# Substitutions in a minibinder against an MmcQ/YjbR family protein

The starting design is an 89-residue minibinder that rests one edge of its β-sheet and one face of its helix against the target, an MmcQ/YjbR family DNA-binding protein from Hyphomicrobiales. Every complex described here is a prediction, and effects on binding are computed from those models, not measured.

Target sequence: MTPEDVRRIALELPAATEKSHFGKPDFRVRDRVFATLPEDGNAVVKLTRDQQEMMCAAEPAVFRPVDGGWGKQGWTLVMLAVADEKTLRSVLVTVWRNTAPATLRKAFDLAGGGNRIDVGQRN

Starting design: MKIELLDEEQKIYRATVPFEANGRDYLIVLDARPDEEDPDSVYAEVRLIDADGNVAYDAADVFDAEVDEETVEEAVENWIDFFDYFIKN

Predicted starting complex, target first:
Amino acid sequence: MTPEDVRRIALELPAATEKSHFGKPDFRVRDRVFATLPEDGNAVVKLTRDQQEMMCAAEPAVFRPVDGGWGKQGWTLVMLAVADEKTLRSVLVTVWRNTAPATLRKAFDLAGGGNRIDVGQRN
Amino acid sequence: MKIELLDEEQKIYRATVPFEANGRDYLIVLDARPDEEDPDSVYAEVRLIDADGNVAYDAADVFDAEVDEETVEEAVENWIDFFDYFIKN
């Protein structure tokens, strides 16, 4: 996968927006950041500490904690070169759900949740 | 770090802390209050202000905690770690 794949998938999520600061994109829902694109060509995603521990243990080639205090908060590096689309979609839905207001999250779940990133019948 | 209680009844706080990255000086300003949808949660707005007074970064956050000096301090520390990584990488 690539940073452009992250942008495509993240912006399909309800109310997702992109901002750029210091030349680096981040992805938000209601101005709350759930993912960033560092300059190294990977992604960083806002997992909970429990999600980070579980996913880093299950897929250590794909997920690792960011170094330092930011990583201790659950921020996790996604190795895009080795991640497949199913894994990337799953983690982006997960971190969007962690960050989205309860009203949006409930509406997303009623519409099919993480099984369907559905933007219409063309997909 | 300077933490001000702006309104005791509404539990509105402002934290202000100097921050440095890549040889440049900034000011982090975090405003915190009870979330309107869930009063058991903190609603926070953060701004990173550069030396010219421009907003170089801004964002919001909501997290499940009581609004007090300790939770505001922890929120600022988390944003310091965020900016330290984000600006340098």

The binder's fifth strand meets a largely polar surface. Its Y57 lies against target H21 and hydrogen-bonds to D26 and R28, its A60 pairs backbones with target D31, and its V62 leans on target R32. Binder D58 and D61 form salt bridges with target K19 and K46, respectively.

On the binder's helix, N78 and D81 meet the target's G69, W70 and Q73, while F82 and Y85 cover a patch made of target T36, V44, V66, W70 and W75. Binder F86 sits among target H21, F22, K24 and T36. The binder's Y26, L48, A56 and I87 also gather around target F22, and its terminal N89 makes a backbone hydrogen bond to target E39.

Each step is compared with the baseline, the best design up to that point.

## 1. V67G

V67G ranks better than the starting design and becomes the baseline. The position lies in the binder loop between the fifth strand and the helix, and neither valine nor glycine keeps in contact with the target. Elsewhere, binder N78 gains a backbone hydrogen bond with target Q73, and binder D58 no longer sits close to the like-charged target D31. A more flexible loop may let strand and helix settle more comfortably, though any such effect is indirect.

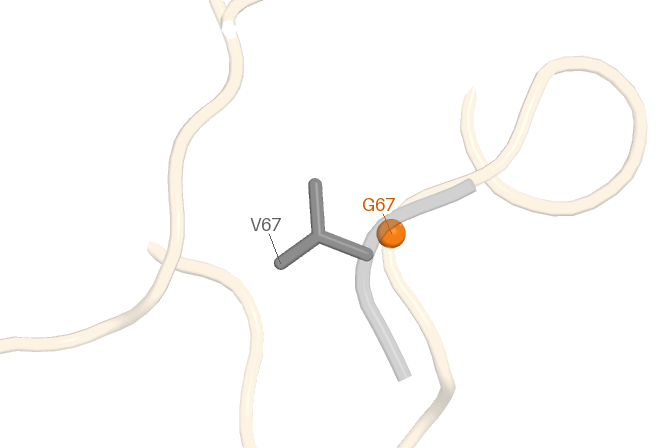
V67G, with the old side chain in gray and the new residue in orange; target residues, blue in these close-ups, are too distant to appear here. These views use one predicted model apiece and draw its polar contacts as dashes; the text follows the consensus of the predictions, so the two can differ.

## 2. Y57R

Y57R brings a large predicted loss and is dropped. The tyrosine lies against target H21 and hydrogen-bonds to D26 and R28, whereas the arginine variant cannot be placed reliably on the target, leaving no new contacts to interpret. Arginine could in principle pair with target D26, but it gives up the ring and brings a positive charge near target R28, either of which may contribute to the loss.

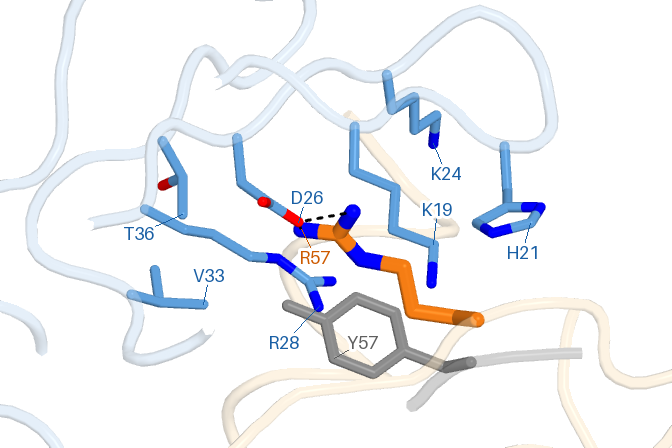
Y57R with target K19, H21, K24, D26 and R28 among the surrounding residues.

## 3. V62F

Enlarging a binder strand residue with V62F is computed to be unfavorable, so valine stays. Both side chains rest against target R32, and the larger ring finds no additional partner. The contacts do not show why it does worse.

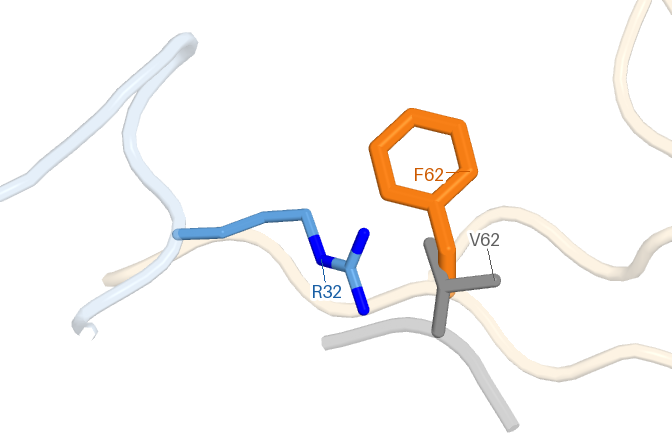
V62F beside target R32.

## 4. N89D

N89D, at the binder's C-terminus, ranks far worse and is not kept. The asparagine shares a backbone hydrogen bond with target E39, while the aspartate makes no lasting contact. The hydrogen bonds from binder Y57 to target R28 and from the binder's I87 backbone to target K24 also disappear. Repulsion between the added carboxylate and target E39 plausibly pushes the tail away and disturbs the neighboring interface.

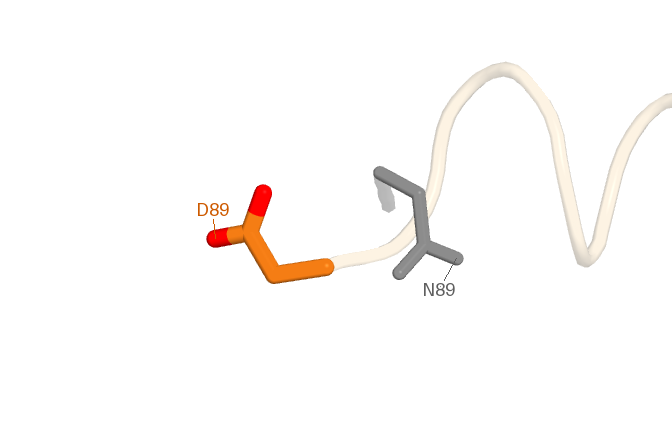
N89D, with the old binder superimposed on the new pose and no target residue near enough to draw.

## 5. Y57F+D81A

Y57F+D81A is predicted to improve binding, and both substitutions join V67G in the baseline. Binder F57 keeps a ring against target H21 but lacks the hydroxyl that bonded to D26 and R28. Binder A81 touches target G69 and W70, as the aspartate did.

Each substitution removes a polar group while preserving packing. This may lower the cost of shedding water on binding, for instance by taking a charge away from the target's tryptophan. Since they arrive together, the gain cannot be assigned to either one.

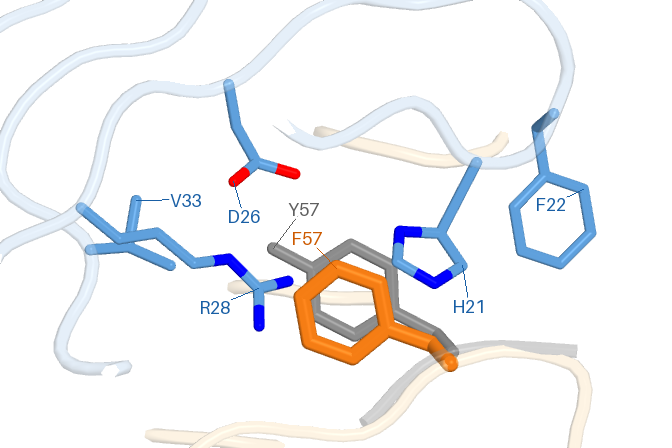
Y57F with target H21, F22, D26, R28 and V33.

## 6. A60S+F82M

The pair A60S+F82M is computed to be strongly unfavorable and is discarded. Binder S60 retains the backbone pairing with target D31 and trades alanine's packing for a hydrogen bond to that residue's backbone. Binder F82 spans target T36, W70 and W75, but methionine reaches only W70. A salt bridge from binder D61 to target K46, absent in the current baseline, does not make up the difference. Thinner packing at 82 seems the likelier cause, although this step alone cannot separate the substitutions.

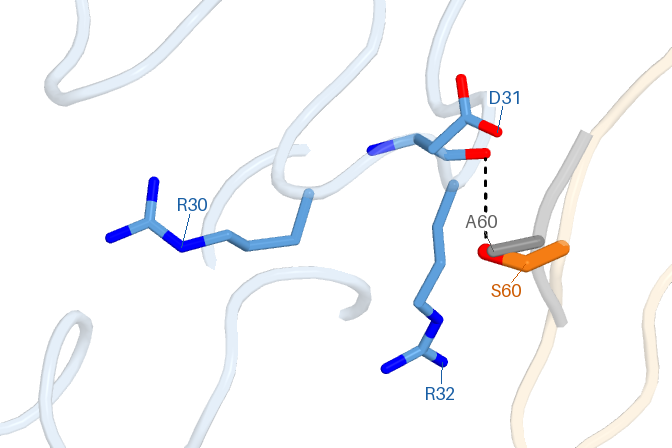
A60S alongside target R30, D31 and R32.

## 7. I3V+D58S

With I3V+D58S the ranking is essentially unchanged, and the baseline stands. Binder position 3, on the first strand, has no persistent target contact with either side chain. At binder position 58, serine preserves the backbone hydrogen bond with target R28 and removes a negative charge that, in this baseline, is again close to target D31. Relieving that repulsion yields no evident benefit in this pair, which suggests it costs little.

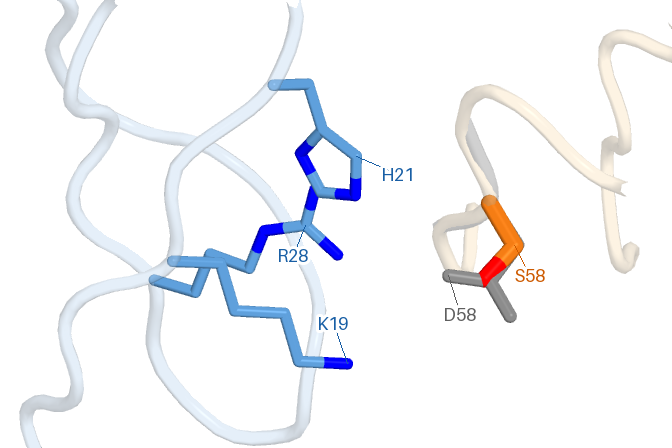
D58S near target K19, H21 and R28.

## 8. F82I

F82I is predicted to impair binding, so phenylalanine remains. Isoleucine holds on to target W70 but loses T36 and W75. Nearby, binder A81 comes off target W70, and target K24 loses both its packing with binder F86 and its hydrogen bond to the I87 backbone. New contacts, including binder F57 with target R28 and binder F86 with target W70, fail to compensate. A shorter, β-branched side chain probably cannot cover the surface that the flat ring does.

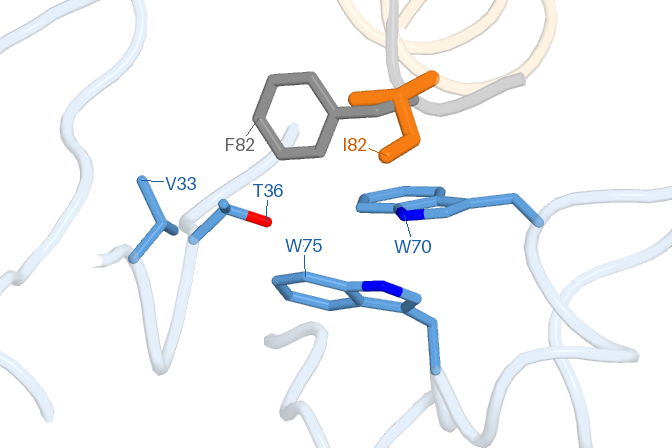
F82I facing target V33, T36, W70 and W75.

## 9. D58S+F82M

A large predicted loss follows D58S+F82M, and neither substitution is kept. Binder S58 maintains the backbone bond with target R28. Binder M82 touches target H21 and W70 but leaves T36 and W75. Binder A56 also parts from target F22, and the I87 backbone from target K24, while binder D61 gains salt bridges with target R32 and K46. Because D58S was tolerated in step 7, the methionine is the more probable source of the loss.

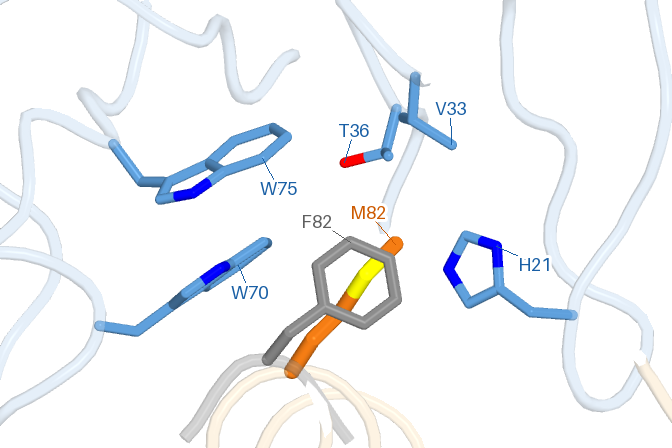
F82M with target H21, V33, T36, W70 and W75.

## 10. Y43E+F86M

Y43E+F86M ranks far worse than the baseline, which stays in place. Binder position 43, on the fourth strand, makes no sustained target contact before or after. At binder position 86, methionine keeps the contact with target F22 and the backbone bond to K24, but loses the ring's packing against H21, K24 and T36. That could weaken the interface, but replacing a sheet tyrosine with glutamate could also unsettle the binder's own fold. The two effects cannot be told apart here.

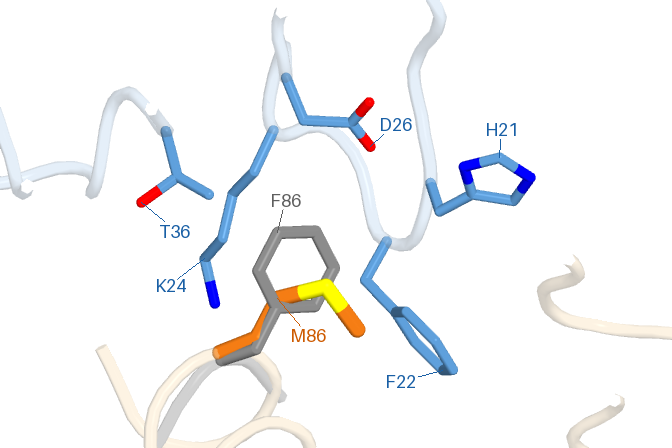
F86M among target H21, F22, K24, D26 and T36.

## 11. A60S

On its own, A60S is computed to be neutral and is not adopted. Serine pairs backbones with target D31 and rests against it just as alanine does, although binder Y85 slips off target V44. An interaction made mainly through the backbone can apparently accept either small side chain. This points to F82M as the cause of the loss in step 6.

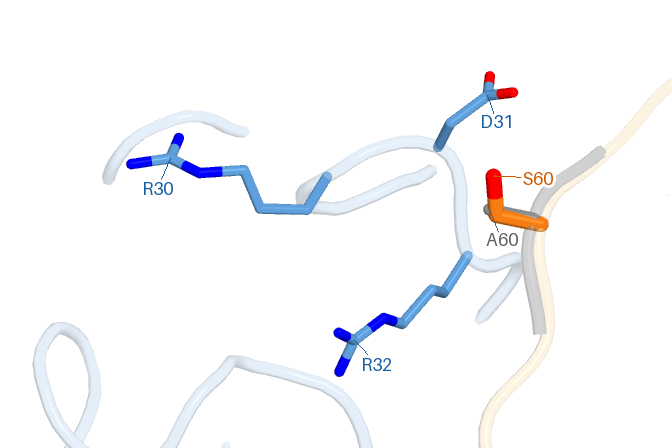
A60S next to target R30, D31 and R32.

## 12. V42L+F82M

V42L+F82M is predicted to impair binding severely and is set aside. Neither valine nor leucine at position 42, on the binder's fourth strand, engages the target steadily. Binder M82 again keeps target W70 while losing T36 and W75, and binder Y85 loses target V44. Salt bridges from binder D61 to target R32 and K46 do not rescue the design. V42L may contribute, but large losses with three different partner substitutions implicate the shared methionine.

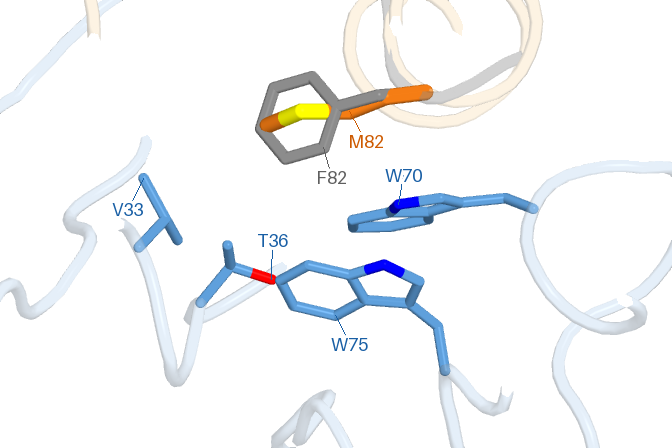
F82M opposite target V33, T36, W70 and W75.

## 13. F82Q+F86V

Replacing two helix phenylalanines through F82Q+F86V gives a large predicted loss, and the baseline keeps both rings. Binder Q82 contacts only target W70. Binder V86 retains target H21 and K24, including the backbone bond, but no longer reaches F22 or T36.

Binder F83 now meets target H21 and F22, while binder A56 and I87 lose their respective packing with target F22 and hydrogen bond to target K24. This suggests that the helix shifts as its hydrophobic face shrinks. A polar amide probably suits the tryptophan patch poorly, but each substitution's share is unresolved.

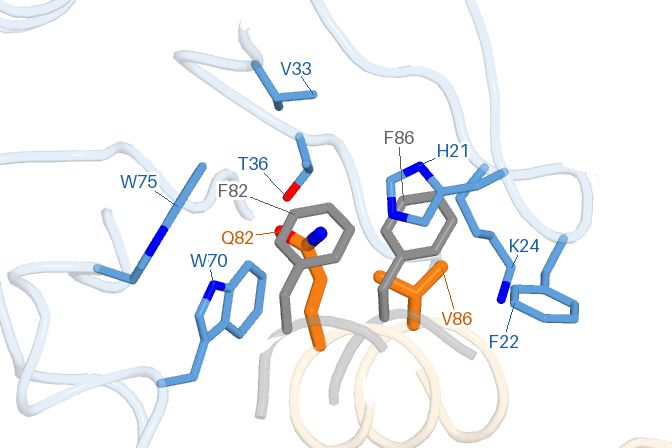
F82Q and F86V with target H21, F22, K24, V33, T36, W70 and W75.

## 14. E37V

E37V leaves predicted binding about where it was and is not carried forward. The glutamate, in a binder loop, only grazes target P101, and valine has no regular contact at all. The position appears too peripheral for this change in charge to matter.

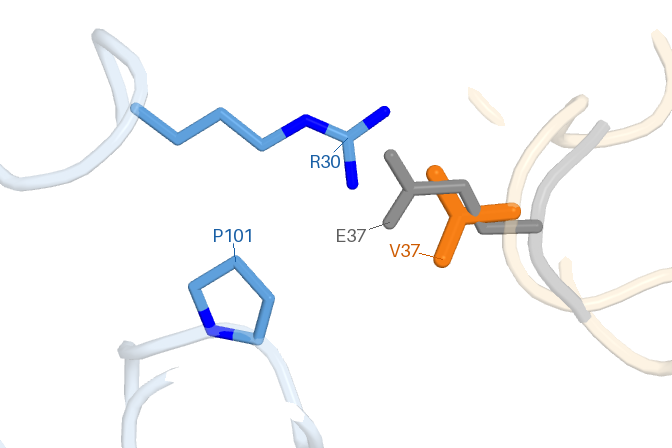
E37V with target R30 and P101.

## 15. F82L

The single substitution F82L is computed to be highly unfavorable, leaving the baseline as it is. Leucine reaches both target W70 and W75 but misses T36, and binder F86 stops packing against target K24. A salt bridge from binder D61 to target K46 and a backbone hydrogen bond from binder N89 to target K24 appear without offsetting the loss. Hydrophobicity alone thus seems insufficient at 82, where the ring's length and flat shape may be needed to reach the threonine and the tryptophans together.

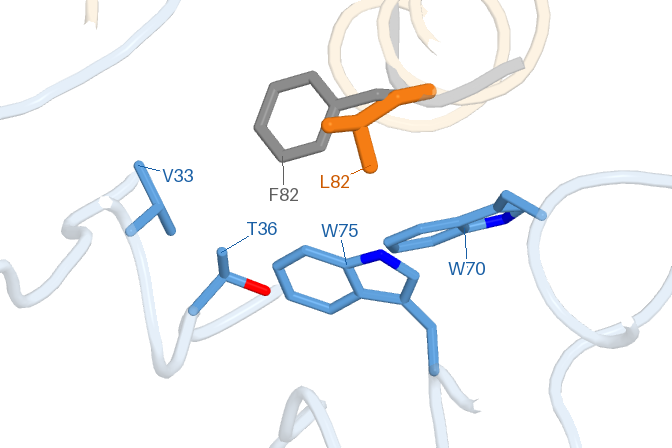
F82L beside target V33, T36, W70 and W75.

## 16. A56H+F86M

A design carrying A56H+F86M ranks far worse and is dropped. Histidine at binder position 56 touches target F22, as alanine did. Binder M86 keeps its backbone bond to target K24 but loses all the packing of the phenylalanine. The bulkier histidine might crowd the space around target F22, or the flexible methionine might fail to settle there. F86M also appeared in step 10, which casts suspicion on it without isolating it.

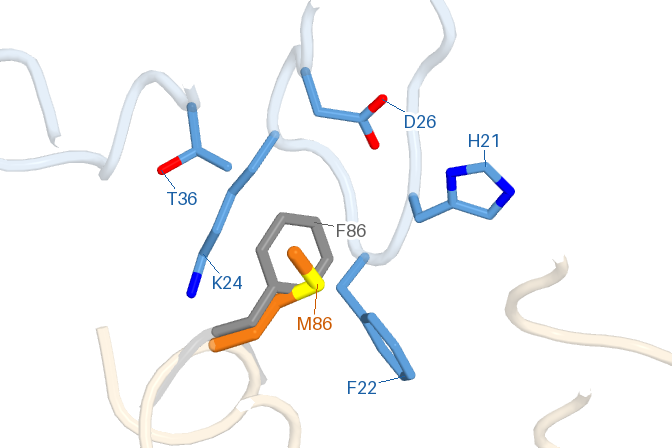
F86M shown with target H21, F22, K24, D26 and T36.

## 17. Y26F

Y26F produces neither a predicted gain nor a loss, and tyrosine is retained. From the binder's third strand, either ring lies against target F22. The hydroxyl therefore seems to add little to this contact.

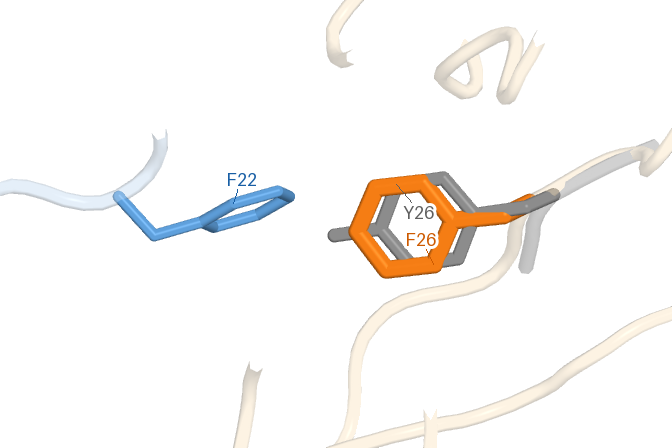
Y26F next to target F22.

## 18. F86L

F86L ranks about level with the baseline and does not replace it. Leucine keeps the packing against target F22 and K24 and the backbone bond to K24, while giving up H21 and T36. An aromatic ring is apparently not essential at binder position 86. Phenylalanine and leucine both pack against target F22 and K24 together, which the methionine and valine variants do not, so that combination may be what matters. Those variants, however, each carried a second substitution.

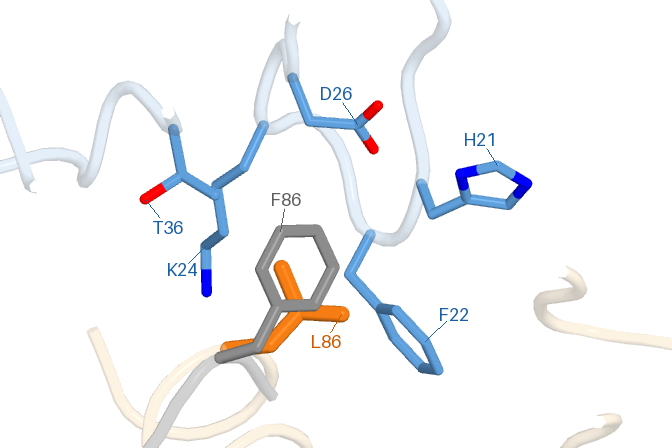
F86L amid target H21, F22, K24, D26 and T36.

## The final design and what the target favors

The best design is V67G+Y57F+D81A, the baseline since step 5. It ranks far better than the start, and its interface is predicted with confidence.

Final design: MKIELLDEEQKIYRATVPFEANGRDYLIVLDARPDEEDPDSVYAEVRLIDADGNVAFDAADVFDAEGDEETVEEAVENWIAFFDYFIKN

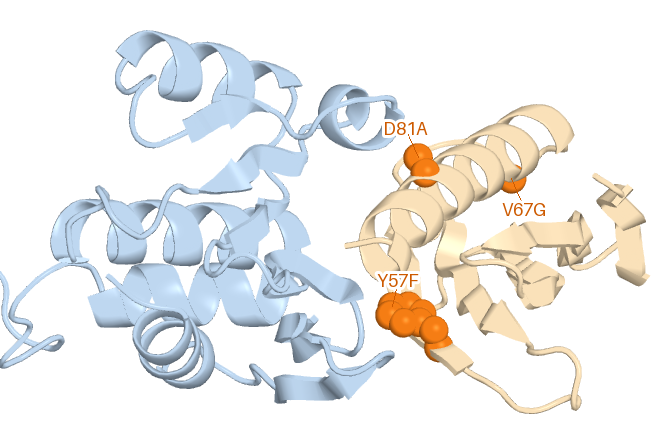
The whole final complex, with the target in pale blue, the binder in pale orange and the side chains that differ from the start as orange spheres.

The predictions favor a hydrophobic helix face laid over the target's T36, W70 and W75. The clearest preference is phenylalanine at binder position 82: every replacement tried loses target T36, and every design carrying one ranks worse. Binder Y85 extends this patch to target V44 and V66, though it was never varied. Binder position 86 accepts phenylalanine or leucine against target F22 and K24. The binder's L48, A56, I87 and a tyrosine or phenylalanine at 26 complete the cluster around target F22, while the backbone at 86 and 87 bonds to target K24.

Along the binder's fifth strand, the models favor an aromatic ring at 57 against target H21, a small residue at 60 pairing backbones with target D31, and valine over phenylalanine at 62. Nonpolar F57 and A81 are favored as a pair, and glycine is favored at loop position 67.

The substitutions to avoid, on these predictions, are arginine at binder position 57, aspartate at 89 and the non-aromatic residues tried at 82. Methionine and valine at 86 are suspect on less direct evidence. Extra salt bridges from binder D61 never make up for lost packing at 82, so the fit of that ring deserves priority.